Designing a nanobody against a putative Se/S carrier protein-like domain

The target came from a Bacillota protein annotated as containing a putative Se/S carrier protein-like domain, and may be just one domain of it. Its sequence was: MELYIITFKHGSYAVAAYNKLQGYGVRNIRASQTPFSIKGECDMCIKAYGQDTLDIVLDECKGRYPVSNVYQEVNENSRTYYRLLS

The starting binder was a 125-residue nanobody: EVQLQASGGGFVQPGGSLRLSCAASGYDSSIKFMGWFRQAPGKEREFVSAIYTGSSGSTYYADSVKGRFTISRDNSKNTVYLQMNSLRAEDTATYYCAPARRLSELFKPEEAKYWGQGTQVTVSS

Modelled complex:
Amino acid sequence: MELYIITFKHGSYAVAAYNKLQGYGVRNIRASQTPFSIKGECDMCIKAYGQDTLDIVLDECKGRYPVSNVYQEVNENSRTYYRLLS
Amino acid sequence: EVQLQASGGGFVQPGGSLRLSCAASGYDSSIKFMGWFRQAPGKEREFVSAIYTGSSGSTYYADSVKGRFTISRDNSKNTVYLQMNSLRAEDTATYYCAPARRLSELFKPEEAKYWGQGTQVTVSS
Repeated sequence: MELYIITFKHGSYAVAAYNKLQGYGVRNIRASQTPFSIKGECDMCIKAYGQDTLDIVLDECKGRYPVSNVYQEVNENSRTYYRLLS
Repeated sequence: EVQLQASGGGFVQPGGSLRLSCAASGYDSSIKFMGWFRQAPGKEREFVSAIYTGSSGSTYYADSVKGRFTISRDNSKNTVYLQMNSLRAEDTATYYCAPARRLSELFKPEEAKYWGQGTQVTVSS
């Protein structure tokens, strides 16, 4: 199951979106600190596990919670890095 | 435009089971969820269950039906089912199916544009 990271214009949007999605019963999401390698400052993001979960999150955020970027977490050769998708 | 027809309702005793079907036609790629709703006389229509139309088939349930109802989908027939077990008198209602473009629309049923005809479920001893 692939892991996606959704960043927002502000971390408060990430928290607000997360809480709304949890209230609807979306289960494969977490609110998390944005990896420092993505954003060199402390901020919040949403982690979504699986492509369908990513799509559900993006649809709910559209027009409501300003998304900045979407990344895929890649784990290769005991390294973790983040591939920009959009 | 999506057209939906719910069927499979009937009369059943408490503790019994029923399986509802929702046949869909005119499927639009913007439709991401298929939901079941119910309305008892004198009450507002309420969310029962939904299924994501994508490959994961993620399912959602109202707390009042969790563990008793199971939503499923048959992609080859473009049909959504609601298996209702351990039925109670309070499950008596007209059941409807409706499409949604995103999850939040399931929690605002008054905003749905098309509901079709419902199917009556009556649970009584």

Every structure and every verdict on binding here was computed, not measured. Residues are numbered sequentially along each chain, not by an antibody scheme.

The site comprised the target's helical residues K20, L21, Y24, D52, D55, I56, D59 and E60, with G25, V26 and R64 in loops. From the binder's CDR1, K32 formed a salt bridge with target D59 and F33 rested on target I56. CDR2 gathered around target D52, and framework Y60 lay against target G25 and V26. CDR3 covered the target's Y24, D59, E60 and R64. Each mutant was built from, and compared with, the best design so far, called the working design. Edits always refer to the binder.

The G54S+S104D mutation severely compromised predicted affinity and left no reliable pose. In CDR2, G54 had only grazed target D52, whereas S104 in CDR3 had hydrogen-bonded to target E60 and R64 and leaned on Y24. An aspartate beside E60 would plausibly be repelled, though the two edits were not separated.

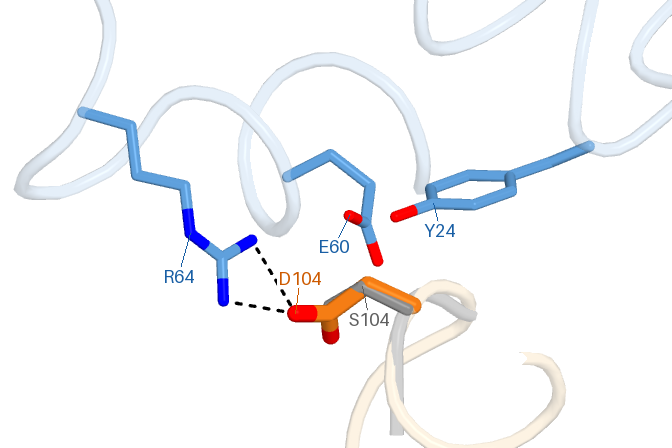
S104D near target Y24, E60 and R64, with the old side chain gray, the new one orange and target residues blue. Throughout, dashed lines are the polar contacts of just the one model drawn; some don't hold up in repeat predictions, and the text doesn't count them.

When R101E was assessed, the binder was predicted to perform like the working design, which was kept. Arginine and glutamate alike only brushed target D59, and neighbouring R102 stopped packing against it. Tolerance of a charge reversal suggested that this CDR3 position contributed little.

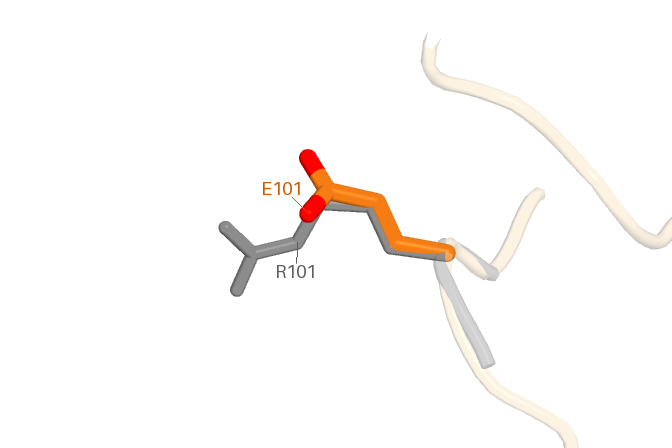
R101E, with no target residue close enough to be drawn.

Under L103R, predicted affinity went down sharply, and no dependable pose emerged. The leucine had packed against target Y24 while its backbone hydrogen-bonded to E60. A long, charged side chain probably fitted poorly against that aromatic surface, despite the acids nearby.

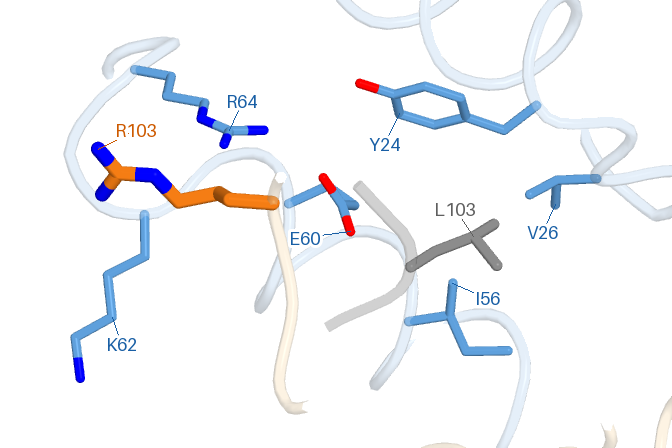
L103R laid onto the earlier design's pose, among target Y24, V26, I56, E60, K62 and R64.

The binder with Y52K+S55F+S56N was predicted to underperform the working design by far, and could not be placed with confidence. Binder Y52 had covered target D52 and I56, and both serines had hydrogen-bonded to D52 through side chain and backbone. Small hydroxyls suit a carboxylate, and the edits probably dismantled that arrangement.

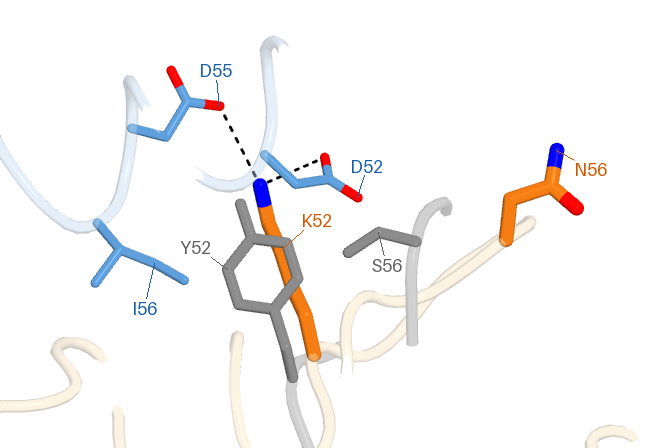
Y52K and S56N near target D52, D55 and I56.

With Y52K+S55Y, the modelled association seemed to deteriorate badly, again without a credible pose. Keeping binder S56 was therefore not enough. Either losing the ring over target I56 or crowding target D52 with a tyrosine could have been responsible.

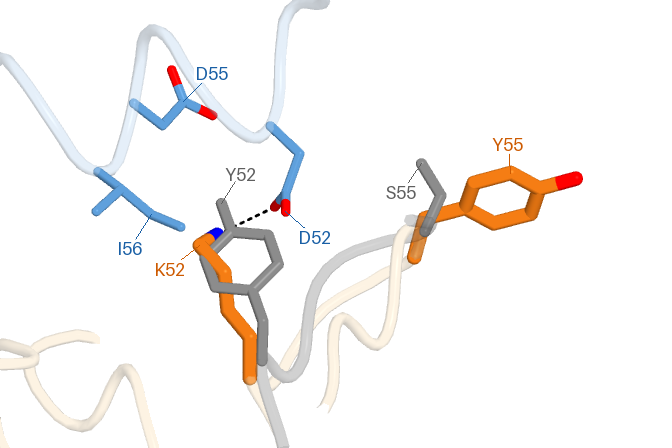
Y52K and S55Y near target D52, D55 and I56.

The R102N+L103I mutation boosted predicted affinity and became the working design. R102 had hydrogen-bonded to the backbone of target D59 and K62, but brought its positive charge close to target R64. Neutral N102 still packed on D59 and hydrogen-bonded to R64 instead. I103 lay against target Y24 and E60, giving up the backbone bond to E60, while binder S104 switched a hydrogen bond from R64 to Y24. Relief of charge repulsion was a plausible cause, but neither edit was tested alone.

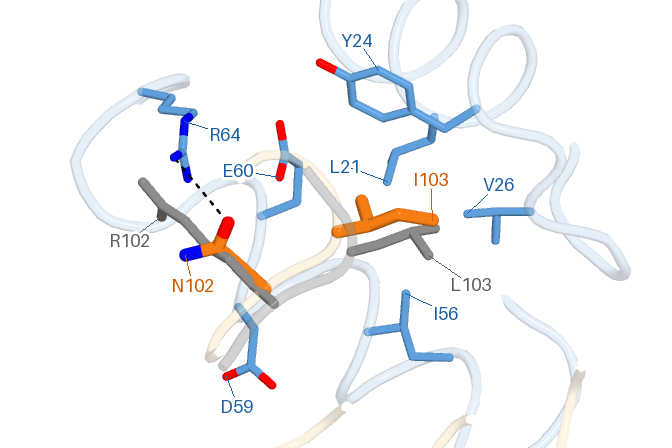
R102N and L103I near target Y24, D59, E60 and R64.

When S104E was assessed, the binder fell far below the working design in prediction and had no trustworthy pose. The serine had hydrogen-bonded to target Y24 and E60. This single edit showed that the position mattered, presumably because glutamate displaced those bonds and set one acid against another.

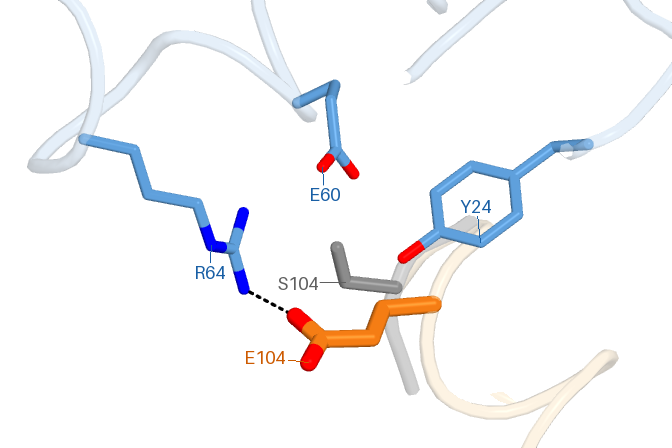
S104E near target Y24, E60 and R64.

Under Y52L+S104K, computed affinity dropped steeply and no convincing pose remained. The edits removed both the binder's ring over target D52 and I56 and its hydroxyl between target Y24 and E60. Lysine might have paired with E60, but would also have approached R64. The blame could not be divided.

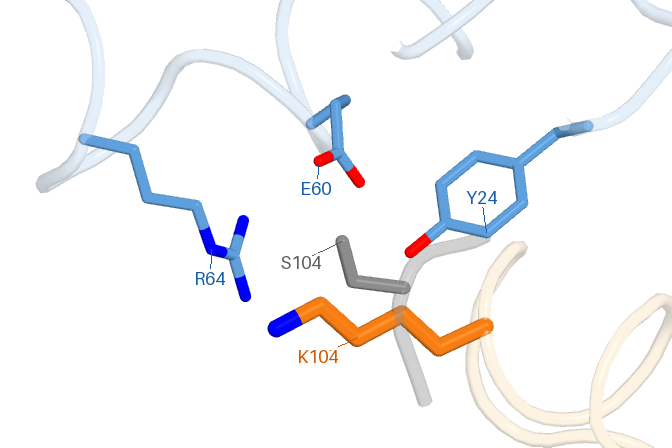
S104K near target Y24, E60 and R64.

The binder with K108H was predicted to outbind the working design, and replaced it. In CDR3, K108 had by then been sitting near target K20, a like charge. Histidine, largely neutral, hydrogen-bonded to target Y24. The gain probably came from exchanging a repulsion for a polar contact.

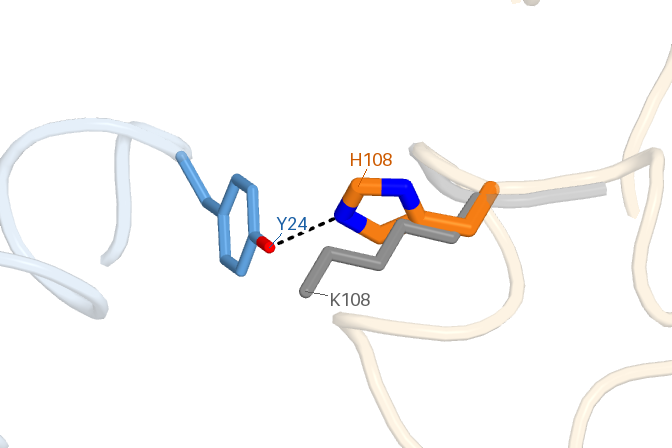
K108H beside target Y24.

With G54R, the predicted association seemed to hold, and the working design stayed unchanged. Like the glycine, the arginine hardly reached target D52. Placing a positive charge near an acid did not by itself produce a salt bridge.

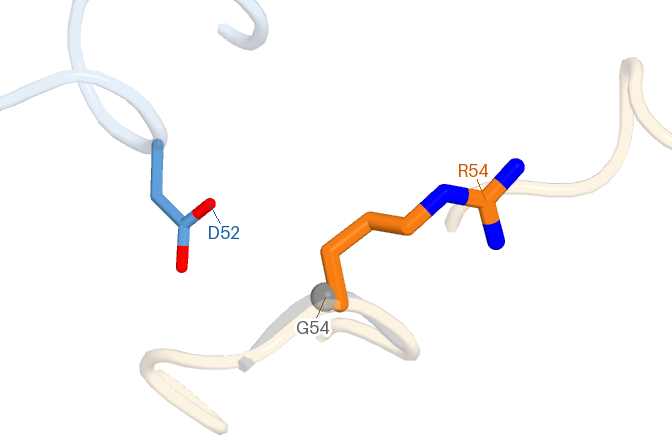
G54R beside target D52.

The F33Y+L106A+A112I mutation raised predicted affinity, and all three edits were carried forward. Y33 touched target I56 more lightly than F33 had, and CDR3 positions 106 and 112 made no lasting target contact before or after. Unedited binder E111, however, gained a salt bridge with target R64. The loop may have settled differently, but the contacts did not reveal which edit helped.

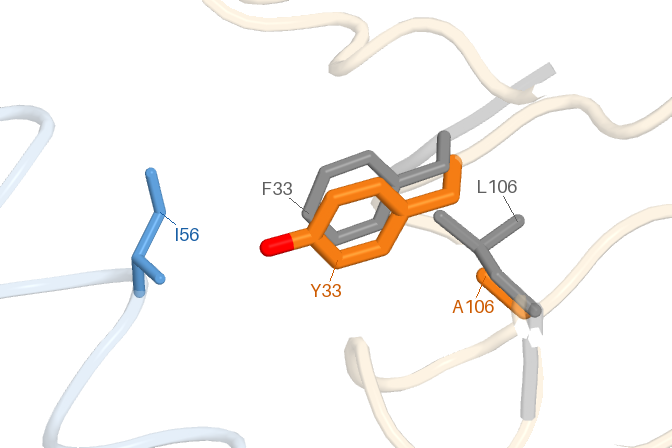
F33Y and L106A, with target I56.

When S55Q+N102R+I103L was assessed, the binder was predicted to underperform the working design by a wide margin. Q55 kept the backbone bond to target D52 but lacked the serine's side-chain bond. R102 and L103 recovered their earlier hydrogen bonds, along with the arginine's unfavourable approach to target R64. The binder also lost the bond from S104 to Y24 and the bridge from E111 to R64.

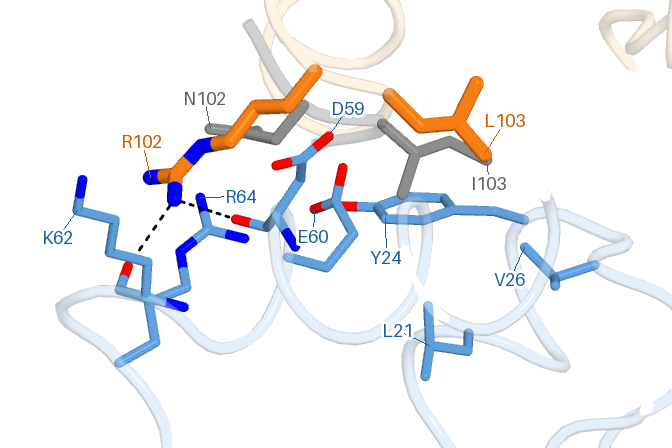
N102R and I103L near target Y24, D59, E60 and R64.

Under K32R+S104A+H108K, predicted affinity fell heavily, with no reliable pose. Arginine preserved the charge that had paired with target D59, but alanine had no hydroxyl for target Y24 and E60, and lysine undid the helpful histidine. Weakened bonding around Y24 was a likely contributor.

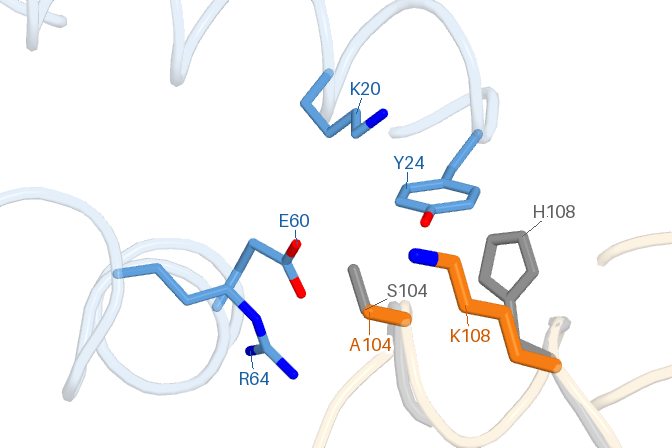
S104A and H108K near target K20, Y24, E60 and R64.

The binder with Y33F+N102R+I103L was predicted to bind less well than the working design. F33 packed on target I56 again, but R102 returned beside target R64, and the S104 bond to Y24 and the E111 bridge disappeared once more. The loss was smaller than when S55Q accompanied the same CDR3 edits, hinting that binder S55 mattered, although position 33 also differed.

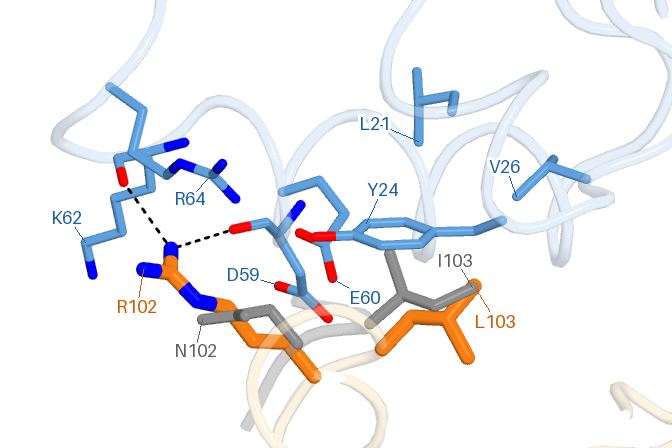
N102R and I103L among target L21, Y24, V26, D59, E60, K62 and R64.

With K32S+Y33D+E111F, the modelled association seemed to collapse, leaving no confident placement. The edits removed the binder's salt-bridge partners for target D59 and R64, and put an aspartate near hydrophobic I56 on an acidic helix. Any of these could have hurt.

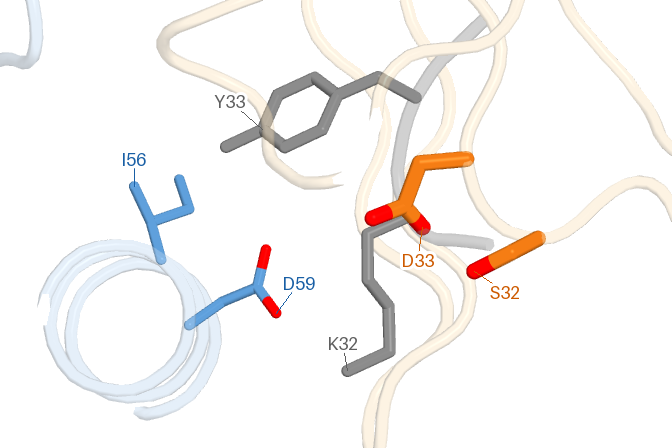
Y33D and K32S near target I56 and D59.

The N102F+S104R+F107W mutation compromised predicted affinity, though a pose survived. F102 stayed against target D59 but could not hydrogen-bond to R64. R104 formed a salt bridge with target E60 while approaching the like-charged R64, and W107 kept the packing on Y24 and added a bond to its backbone. These gains apparently did not offset the losses, which included the H108 bond to Y24 and the E111 bridge.

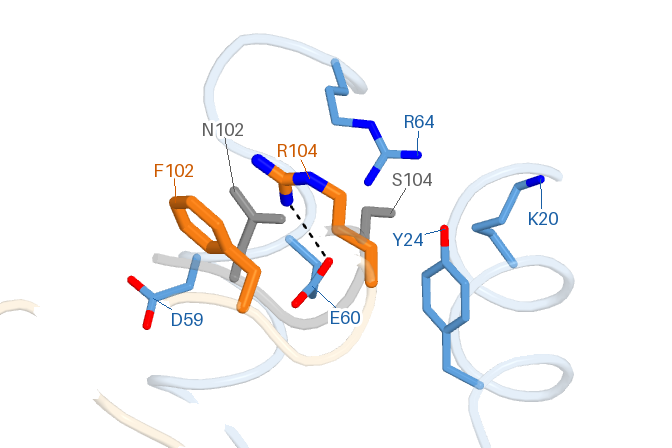
S104R and N102F near target K20, Y24, D59, E60 and R64.

When Y33I+F107M+E111G was assessed, the binder trailed the working design by far in prediction. I33 lost touch with target I56, M107 still packed on target Y24, and G111 could not bridge to R64. Binder Y52 shifted from packing on D52 to hydrogen-bonding with D59, and I103 left E60. The lost bridge may have contributed, but so may the two lost rings.

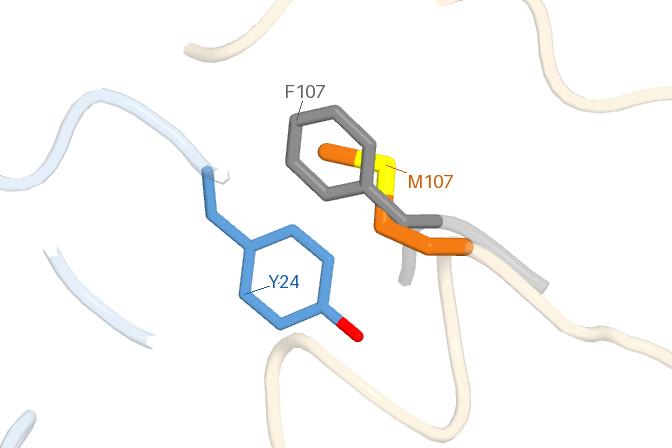
F107M beside target Y24.

The best design overall carried F33Y+R102N+L103I+L106A+K108H+A112I. It was predicted to bind far better than the start, with a confidently modelled interface: EVQLQASGGGFVQPGGSLRLSCAASGYDSSIKYMGWFRQAPGKEREFVSAIYTGSSGSTYYADSVKGRFTISRDNSKNTVYLQMNSLRAEDTATYYCAPARNISEAFHPEEIKYWGQGTQVTVSS

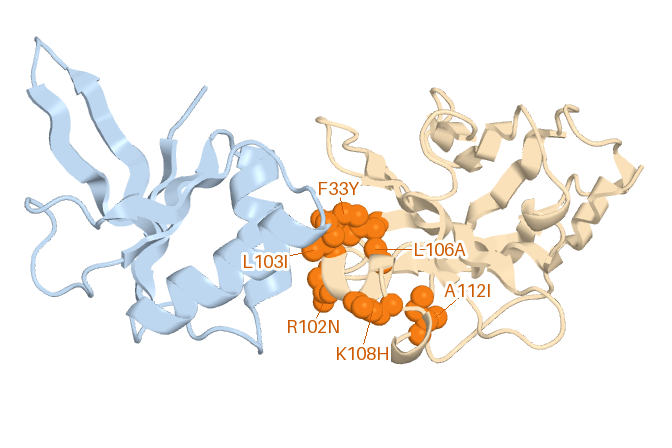
The final complex, with the target pale blue, the binder pale orange and side chains that differ from the start as orange spheres.

The predictions favoured surrounding target Y24 with hydrophobic side chains at binder positions 103 and 107, a small hydroxyl at 104 that also reached target E60, and histidine at 108. Near target R64 they favoured a neutral amide at 102 and an acid at 111. Around target D52, I56 and D59 they favoured keeping the binder's basic K32, aromatic rings at 33 and 52, and serines at 55 and 56, although these were changed only in combination. Positions 54 and 101 tolerated the charged replacements tried singly. The predictions argued against replacing S104, putting arginine at 103, enlarging the CDR2 serines, and bringing positive charge close to target K20 or R64, however acidic the rest of the site looked.